Side-chain replacements in a nanobody against an Actinomyces iron chaperone

The target was an iron chaperone from Actinomyces, possibly a single domain of it.

Target sequence: MTTPIDDYLAGLGEADREALEQLRSTILVVIPGATERLAYNLPAFRVAGKVLARFAAYKDHLSYFPHSGTVLAGIEPGLLEGLDHASKGTLRFGVDTPLAPELVEALIRAKAREVGLDLAPSTS

Starting nanobody, numbered sequentially along the chain: QVQLVETGGGLVQPGGSLRLSCTASGFIIKYLKMTWYRQAPGKQRELVAVIRGGDGSTNYTDSVRGRFTISRDNTKNMVYLQMNSLKPEDTAVYYCNVGLLSSWGQGTQVTVSS

Backbone model:
Amino acid sequence: MTTPIDDYLAGLGEADREALEQLRSTILVVIPGATERLAYNLPAFRVAGKVLARFAAYKDHLSYFPHSGTVLAGIEPGLLEGLDHASKGTLRFGVDTPLAPELVEALIRAKAREVGLDLAPSTS
Amino acid sequence: QVQLVETGGGLVQPGGSLRLSCTASGFIIKYLKMTWYRQAPGKQRELVAVIRGGDGSTNYTDSVRGRFTISRDNTKNMVYLQMNSLKPEDTAVYYCNVGLLSSWGQGTQVTVSS
């Protein structure tokens, strides 16, 4: 079974695809009930009609889109240490500098709070 | 959909061995920390073994160190727990988990009894 995100990833070079498969797996574990869609032609993960995670590949970097300075302001600063462009609603990263799973979880939960969703707490 | 399914439990005599399997669906385990927990009747769930994403380094609670081995097969998307020299105090329901999940699976029962 293929999803629109499968199709998006299949069009990428191998290194970008593998890096975003890693990010996708982390997102799906944090929000296992999410629907995988494209929004404006980019991968998006929806829960209860709200987009909680988005990412993209570009020519020279990968991006995660919190789409809110408020989301980033709520993230513990140590989790953002060493990231380029951790402001202005976009986090850039590379195939060799993946986003830590703990950061991805924090970003999703902060976005859920912003949009008024209560996610179940993690088992750990 | 994201799912972890534990299998391989059973009844075994003290000193015996069992191998538990955890099959993951809907995500790729290669990049994630995977953990076995156990829960004996009337007790809290406790950590048993951890295998880290990436380098695959492992750690164990003291009561099982040297007897249990956690491993994974990334091509099958599975995690294993090899349990040797089993003791009655190892009797429990065993659970596989990734700490970011919000729920537990059914687990697999291990009973060590003469």

All structures and binding effects described here were predicted by computer, and none was measured.

1. G99A, in the nanobody's CDR3, made no appreciable difference in silico. The glycine backbone had hydrogen-bonded to the target's terminal S124, whereas alanine only grazed that residue and V29. Next door, the nanobody's L100 shifted from target V29 to P101. The bonds to the chain end appeared dispensable, and the starting design remained the running best.

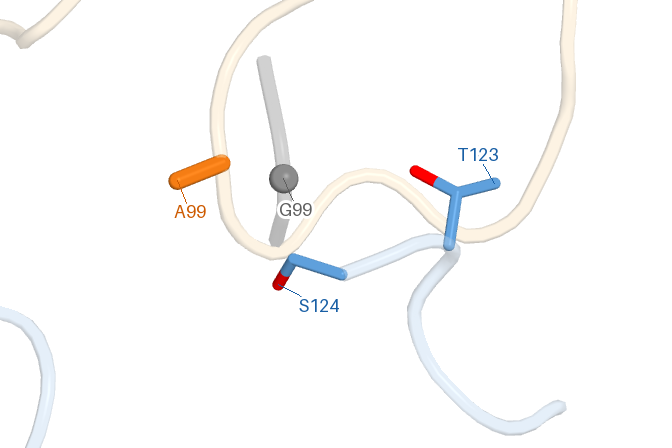
G99A near target T123 and S124, with the old side chain gray, the new one orange and target residues blue. Here and below, any dashes link polar atoms that lie close in one sampled model; the text follows the consensus of the predictions, so the two can differ.

2. The predicted effect of L101Q, also in CDR3, was neutral. Glutamine gave up leucine's packing against target V29 and P32 but kept the backbone hydrogen bonds to T123, suggesting that the main chain did much of the work here. The replacement was not kept.

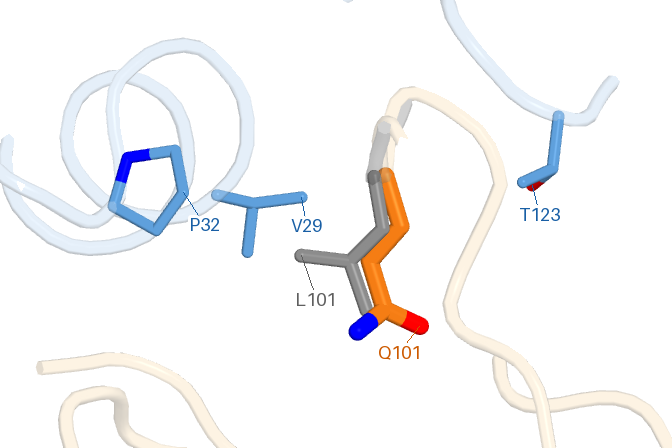
L101Q with target V29, P32 and T123.

3. V98R brought a large predicted loss. This CDR3 valine had rested against V29 on a target helix, and the mutant could not be placed reliably on the target. A long, charged side chain probably did not suit so nonpolar a contact.

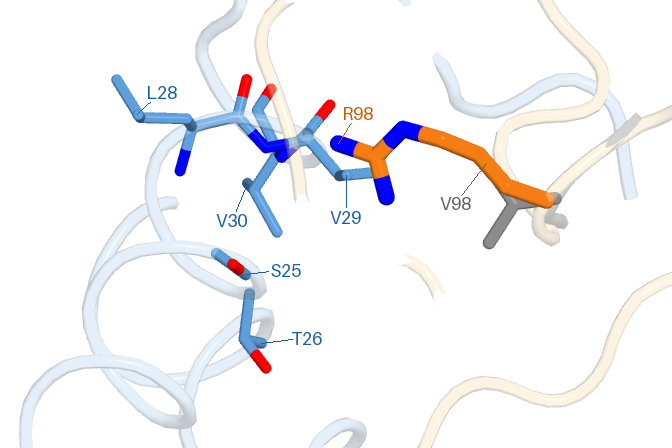
V98R overlaid on the earlier pose, with target S25, T26, L28, V29 and V30.

4. G26D, in CDR1, was predicted to bind far worse. Glycine had only brushed target L28, and the mutant had no dependable pose, so the contacts explained little. The loop may have needed a backbone conformation that glycine adopts more easily than aspartate.

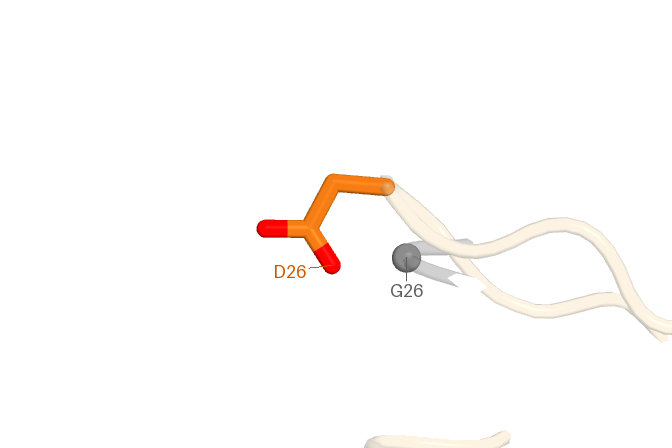
G26D overlaid on the earlier pose, with no target residue near enough to be drawn.

5. G99H came out far ahead in the prediction. In place of glycine's backbone bonds to the target's S124, histidine hydrogen-bonded to S124 and to E102 on a helix. The nanobody's L100 again moved from target V29 to P101, but it had done so with alanine to no benefit. The likelier source of the gain was the imidazole ring reaching the acidic E102. This mutant became the running best.

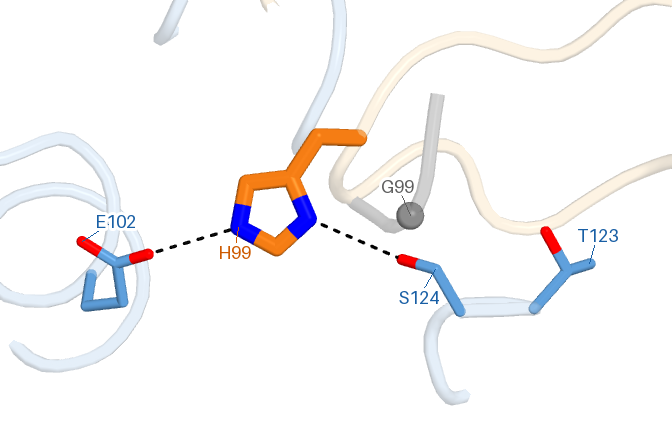
G99H with target E102, T123 and S124.

6. With F27E in CDR1, the predicted effect was strongly negative. Phenylalanine had lain against S25 and V29 of the target helix, and no trustworthy pose emerged without it. Glutamate presumably could not replace the ring's nonpolar surface and would have been costly to shield from water.

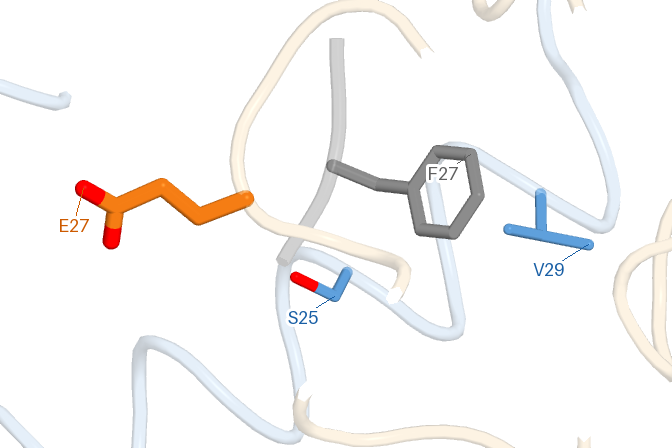
F27E overlaid on the earlier pose, with target S25 and V29.

7. L32D, another CDR1 replacement, underperformed badly in silico. Leucine had packed against target S25, while the mutant's placement was uncertain. A short carboxylate was probably a poor substitute for a hydrophobic group on this face of the helix.

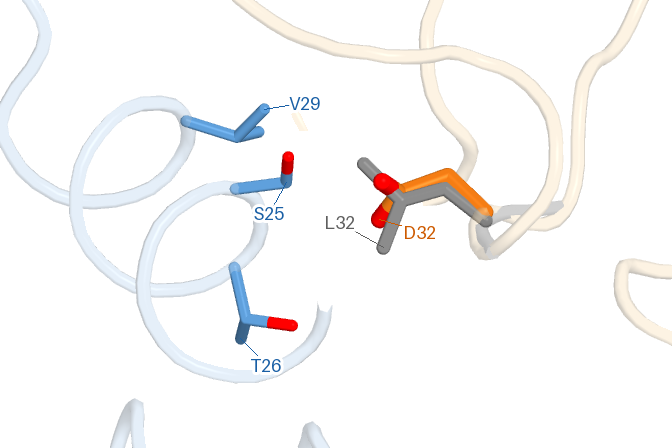
L32D overlaid on the earlier pose, with target S25, T26 and V29.

8. S103Y gave a predicted gain. The CDR3 serine had scarcely reached target T123, whereas tyrosine packed against P32 in a target loop. Aromatic rings sit well against proline, which plausibly accounted for the improvement. The running best now carried G99H and S103Y.

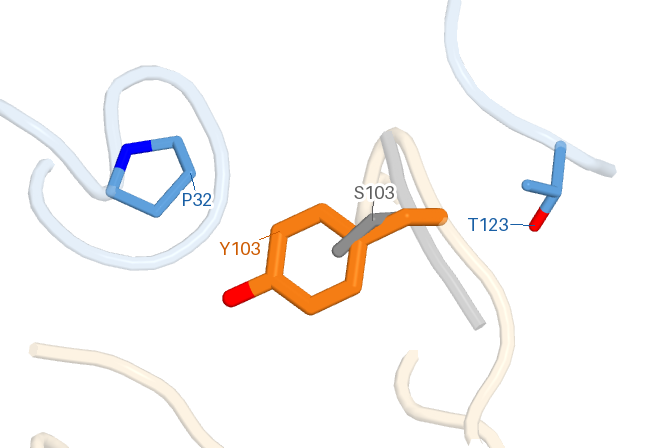
S103Y with target P32 and T123.

9. L101Y outperformed the running best in silico. Tyrosine preserved leucine's packing on target V29 and P32 and its backbone bonds to T123. Elsewhere, the nanobody's L32 gained contact with target V29, and its S102 formed hydrogen bonds to the backbone of target A120 and P121. Since glutamine had been tolerated here, the ring probably helped by settling the surrounding loops rather than by supplying an essential contact. L101Y was carried forward.

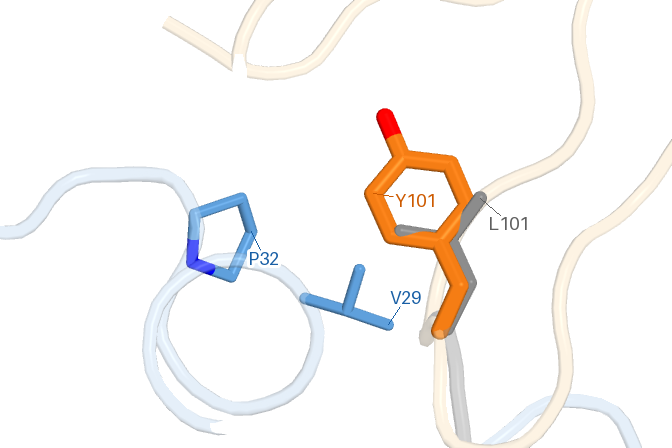
L101Y with target V29 and P32.

10. I28K, in CDR1, left the prediction essentially level. Lysine turned isoleucine's packing against target E21 into a salt bridge and retained the backbone hydrogen bond to S25. The ion pair may only have repaid the lost packing and the cost of displacing water. Isoleucine stayed.

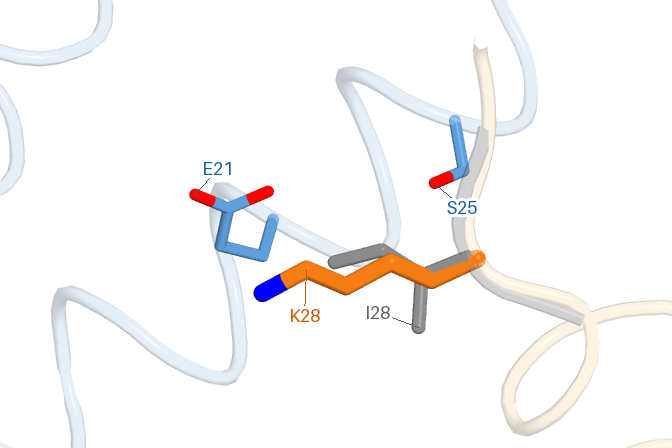
I28K with target E21 and S25.

11. S102N, in CDR3, fell far behind in the prediction. Like serine, asparagine bonded to the backbone of target A120 and P121, and it traded packing on A120 for packing on S122 and T123 and hydrogen bonds to T123. Its neighbors lost ground, however: N97 lost its bond to target T123, Y101 its main-chain pairing with that residue, and Y103 its packing on target A120. The larger side chain seemed to have disturbed the hold on the target's tail.

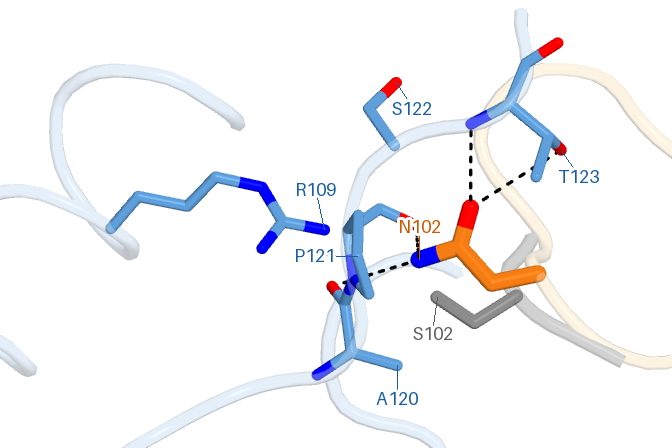
S102N with target R109, A120, P121, S122 and T123.

12. A large predicted loss followed V98D. Valine's contact with target V29 gave way to a complex with no reliable pose. Charges of either sign, on long or short side chains, had now been disfavored at this CDR3 position, pointing to a need for compact, nonpolar packing.

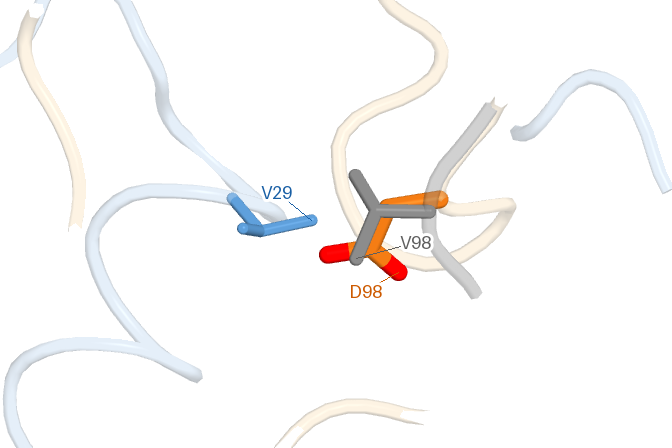
V98D overlaid on the earlier pose, with target V29.

13. The reversion Y103S was predicted to bind about as well as the running best. Packing on target P32 and A120 dwindled to a faint touch on T123, and the nanobody's S102 lost its bonds to the backbone of A120 and P121. The contacts did not explain why this cost so little. Possibly Y101, also lying against target P32, had made the earlier benefit of Y103 redundant. Tyrosine was nevertheless retained.

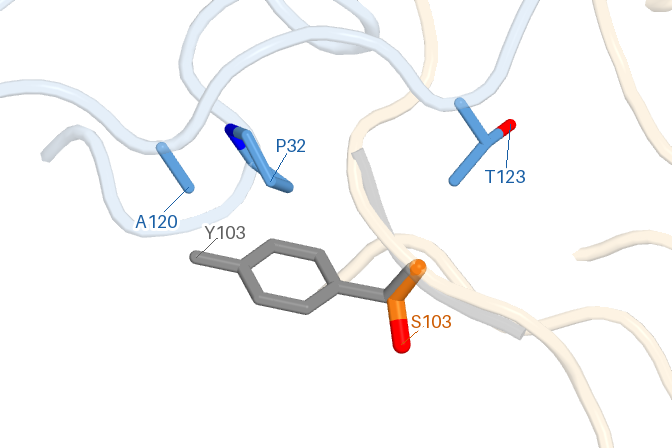
Y103S with target P32, A120 and T123.

14. F27Y, in CDR1, was predicted to bind much worse. The phenylalanine had packed on target S25 and V29, and adding just a hydroxyl left the pose in doubt. Aromatic character was therefore not enough, and the site may have lacked room or a partner for a polar tip.

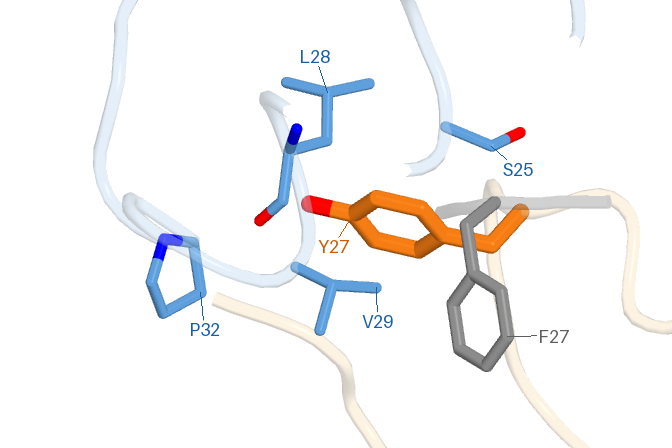
F27Y overlaid on the earlier pose, with target S25, L28, V29 and P32.

15. For Y103W in CDR3, the predicted effect was negative. Tryptophan kept tyrosine's contact with target A120 but lost that with P32. Serine had also lost it without penalty, so an awkward fit of the bulkier indole was the more plausible cause.

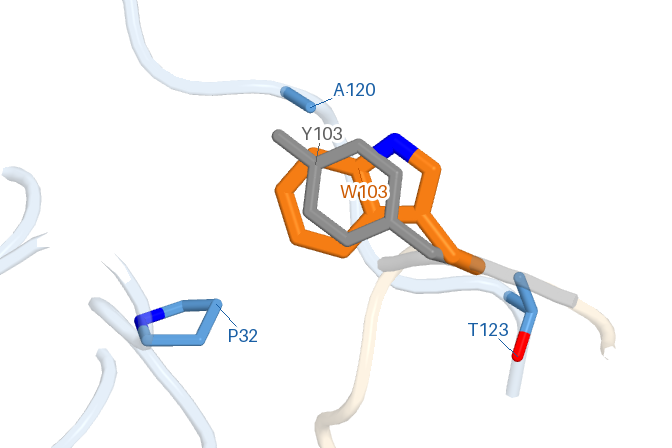
Y103W with target P32, A120 and T123.

16. F27G underperformed by a wide margin in silico. Removing the side chain eliminated the ring that had covered target S25 and V29, and no convincing pose remained. Together with the glutamate and tyrosine mutants, this suggested that the site needed filling closely with a nonpolar group.

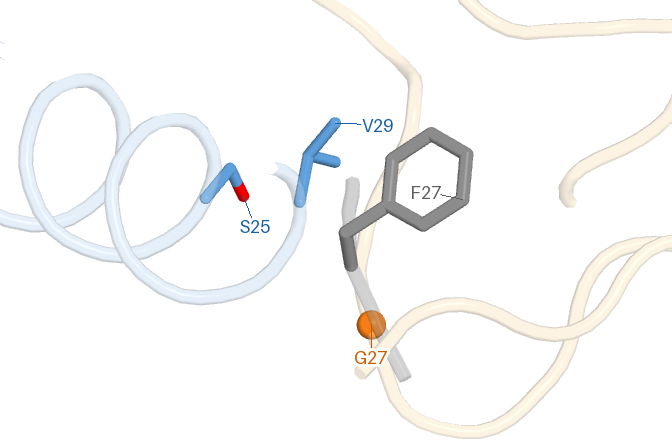
F27G overlaid on the earlier pose, with target S25 and V29.

The best design overall combined G99H, L101Y and S103Y. It was predicted to bind far better than the starting nanobody, and its interface was modelled with confidence.

Final sequence: QVQLVETGGGLVQPGGSLRLSCTASGFIIKYLKMTWYRQAPGKQRELVAVIRGGDGSTNYTDSVRGRFTISRDNTKNMVYLQMNSLKPEDTAVYYCNVHLYSYWGQGTQVTVSS

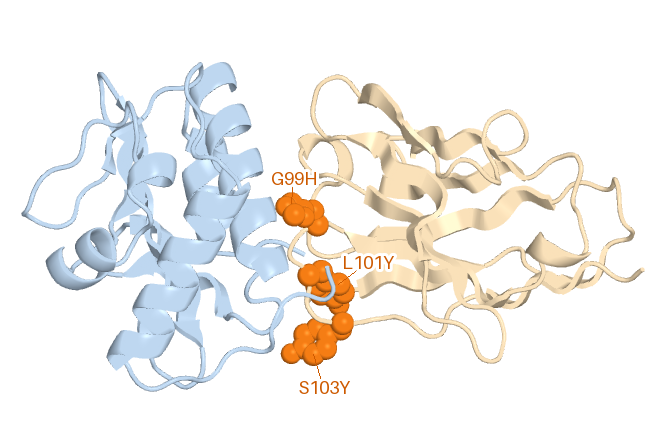
The final complex, with the target pale blue, the nanobody pale orange and the side chains that differ from the start as orange spheres.

For this target, the predictions favored a close nonpolar fit on the helix bearing S25 and V29, supplied by the nanobody's F27, L32 and V98. Charge at any of these positions was heavily penalized, as was adding a hydroxyl to F27 or removing its ring. Glycine was strongly preferred to aspartate at nanobody position 26. The nanobody's K30 and Y31 engaged target E18 but were never varied, and a new salt bridge from position 28 to target E21 brought no benefit.

In CDR3, the predictions favored histidine at 99, within hydrogen-bonding reach of target E102, and tyrosine at 101, against target V29 and P32 with its backbone paired to T123. Position 102 was best left as a small serine beside the target's tail. Position 103 accepted tyrosine or, once Y101 was present, serine, but tryptophan was disfavored. Added bulk that disturbed the existing bonds to target T123 was best avoided, even when it made new contacts of its own.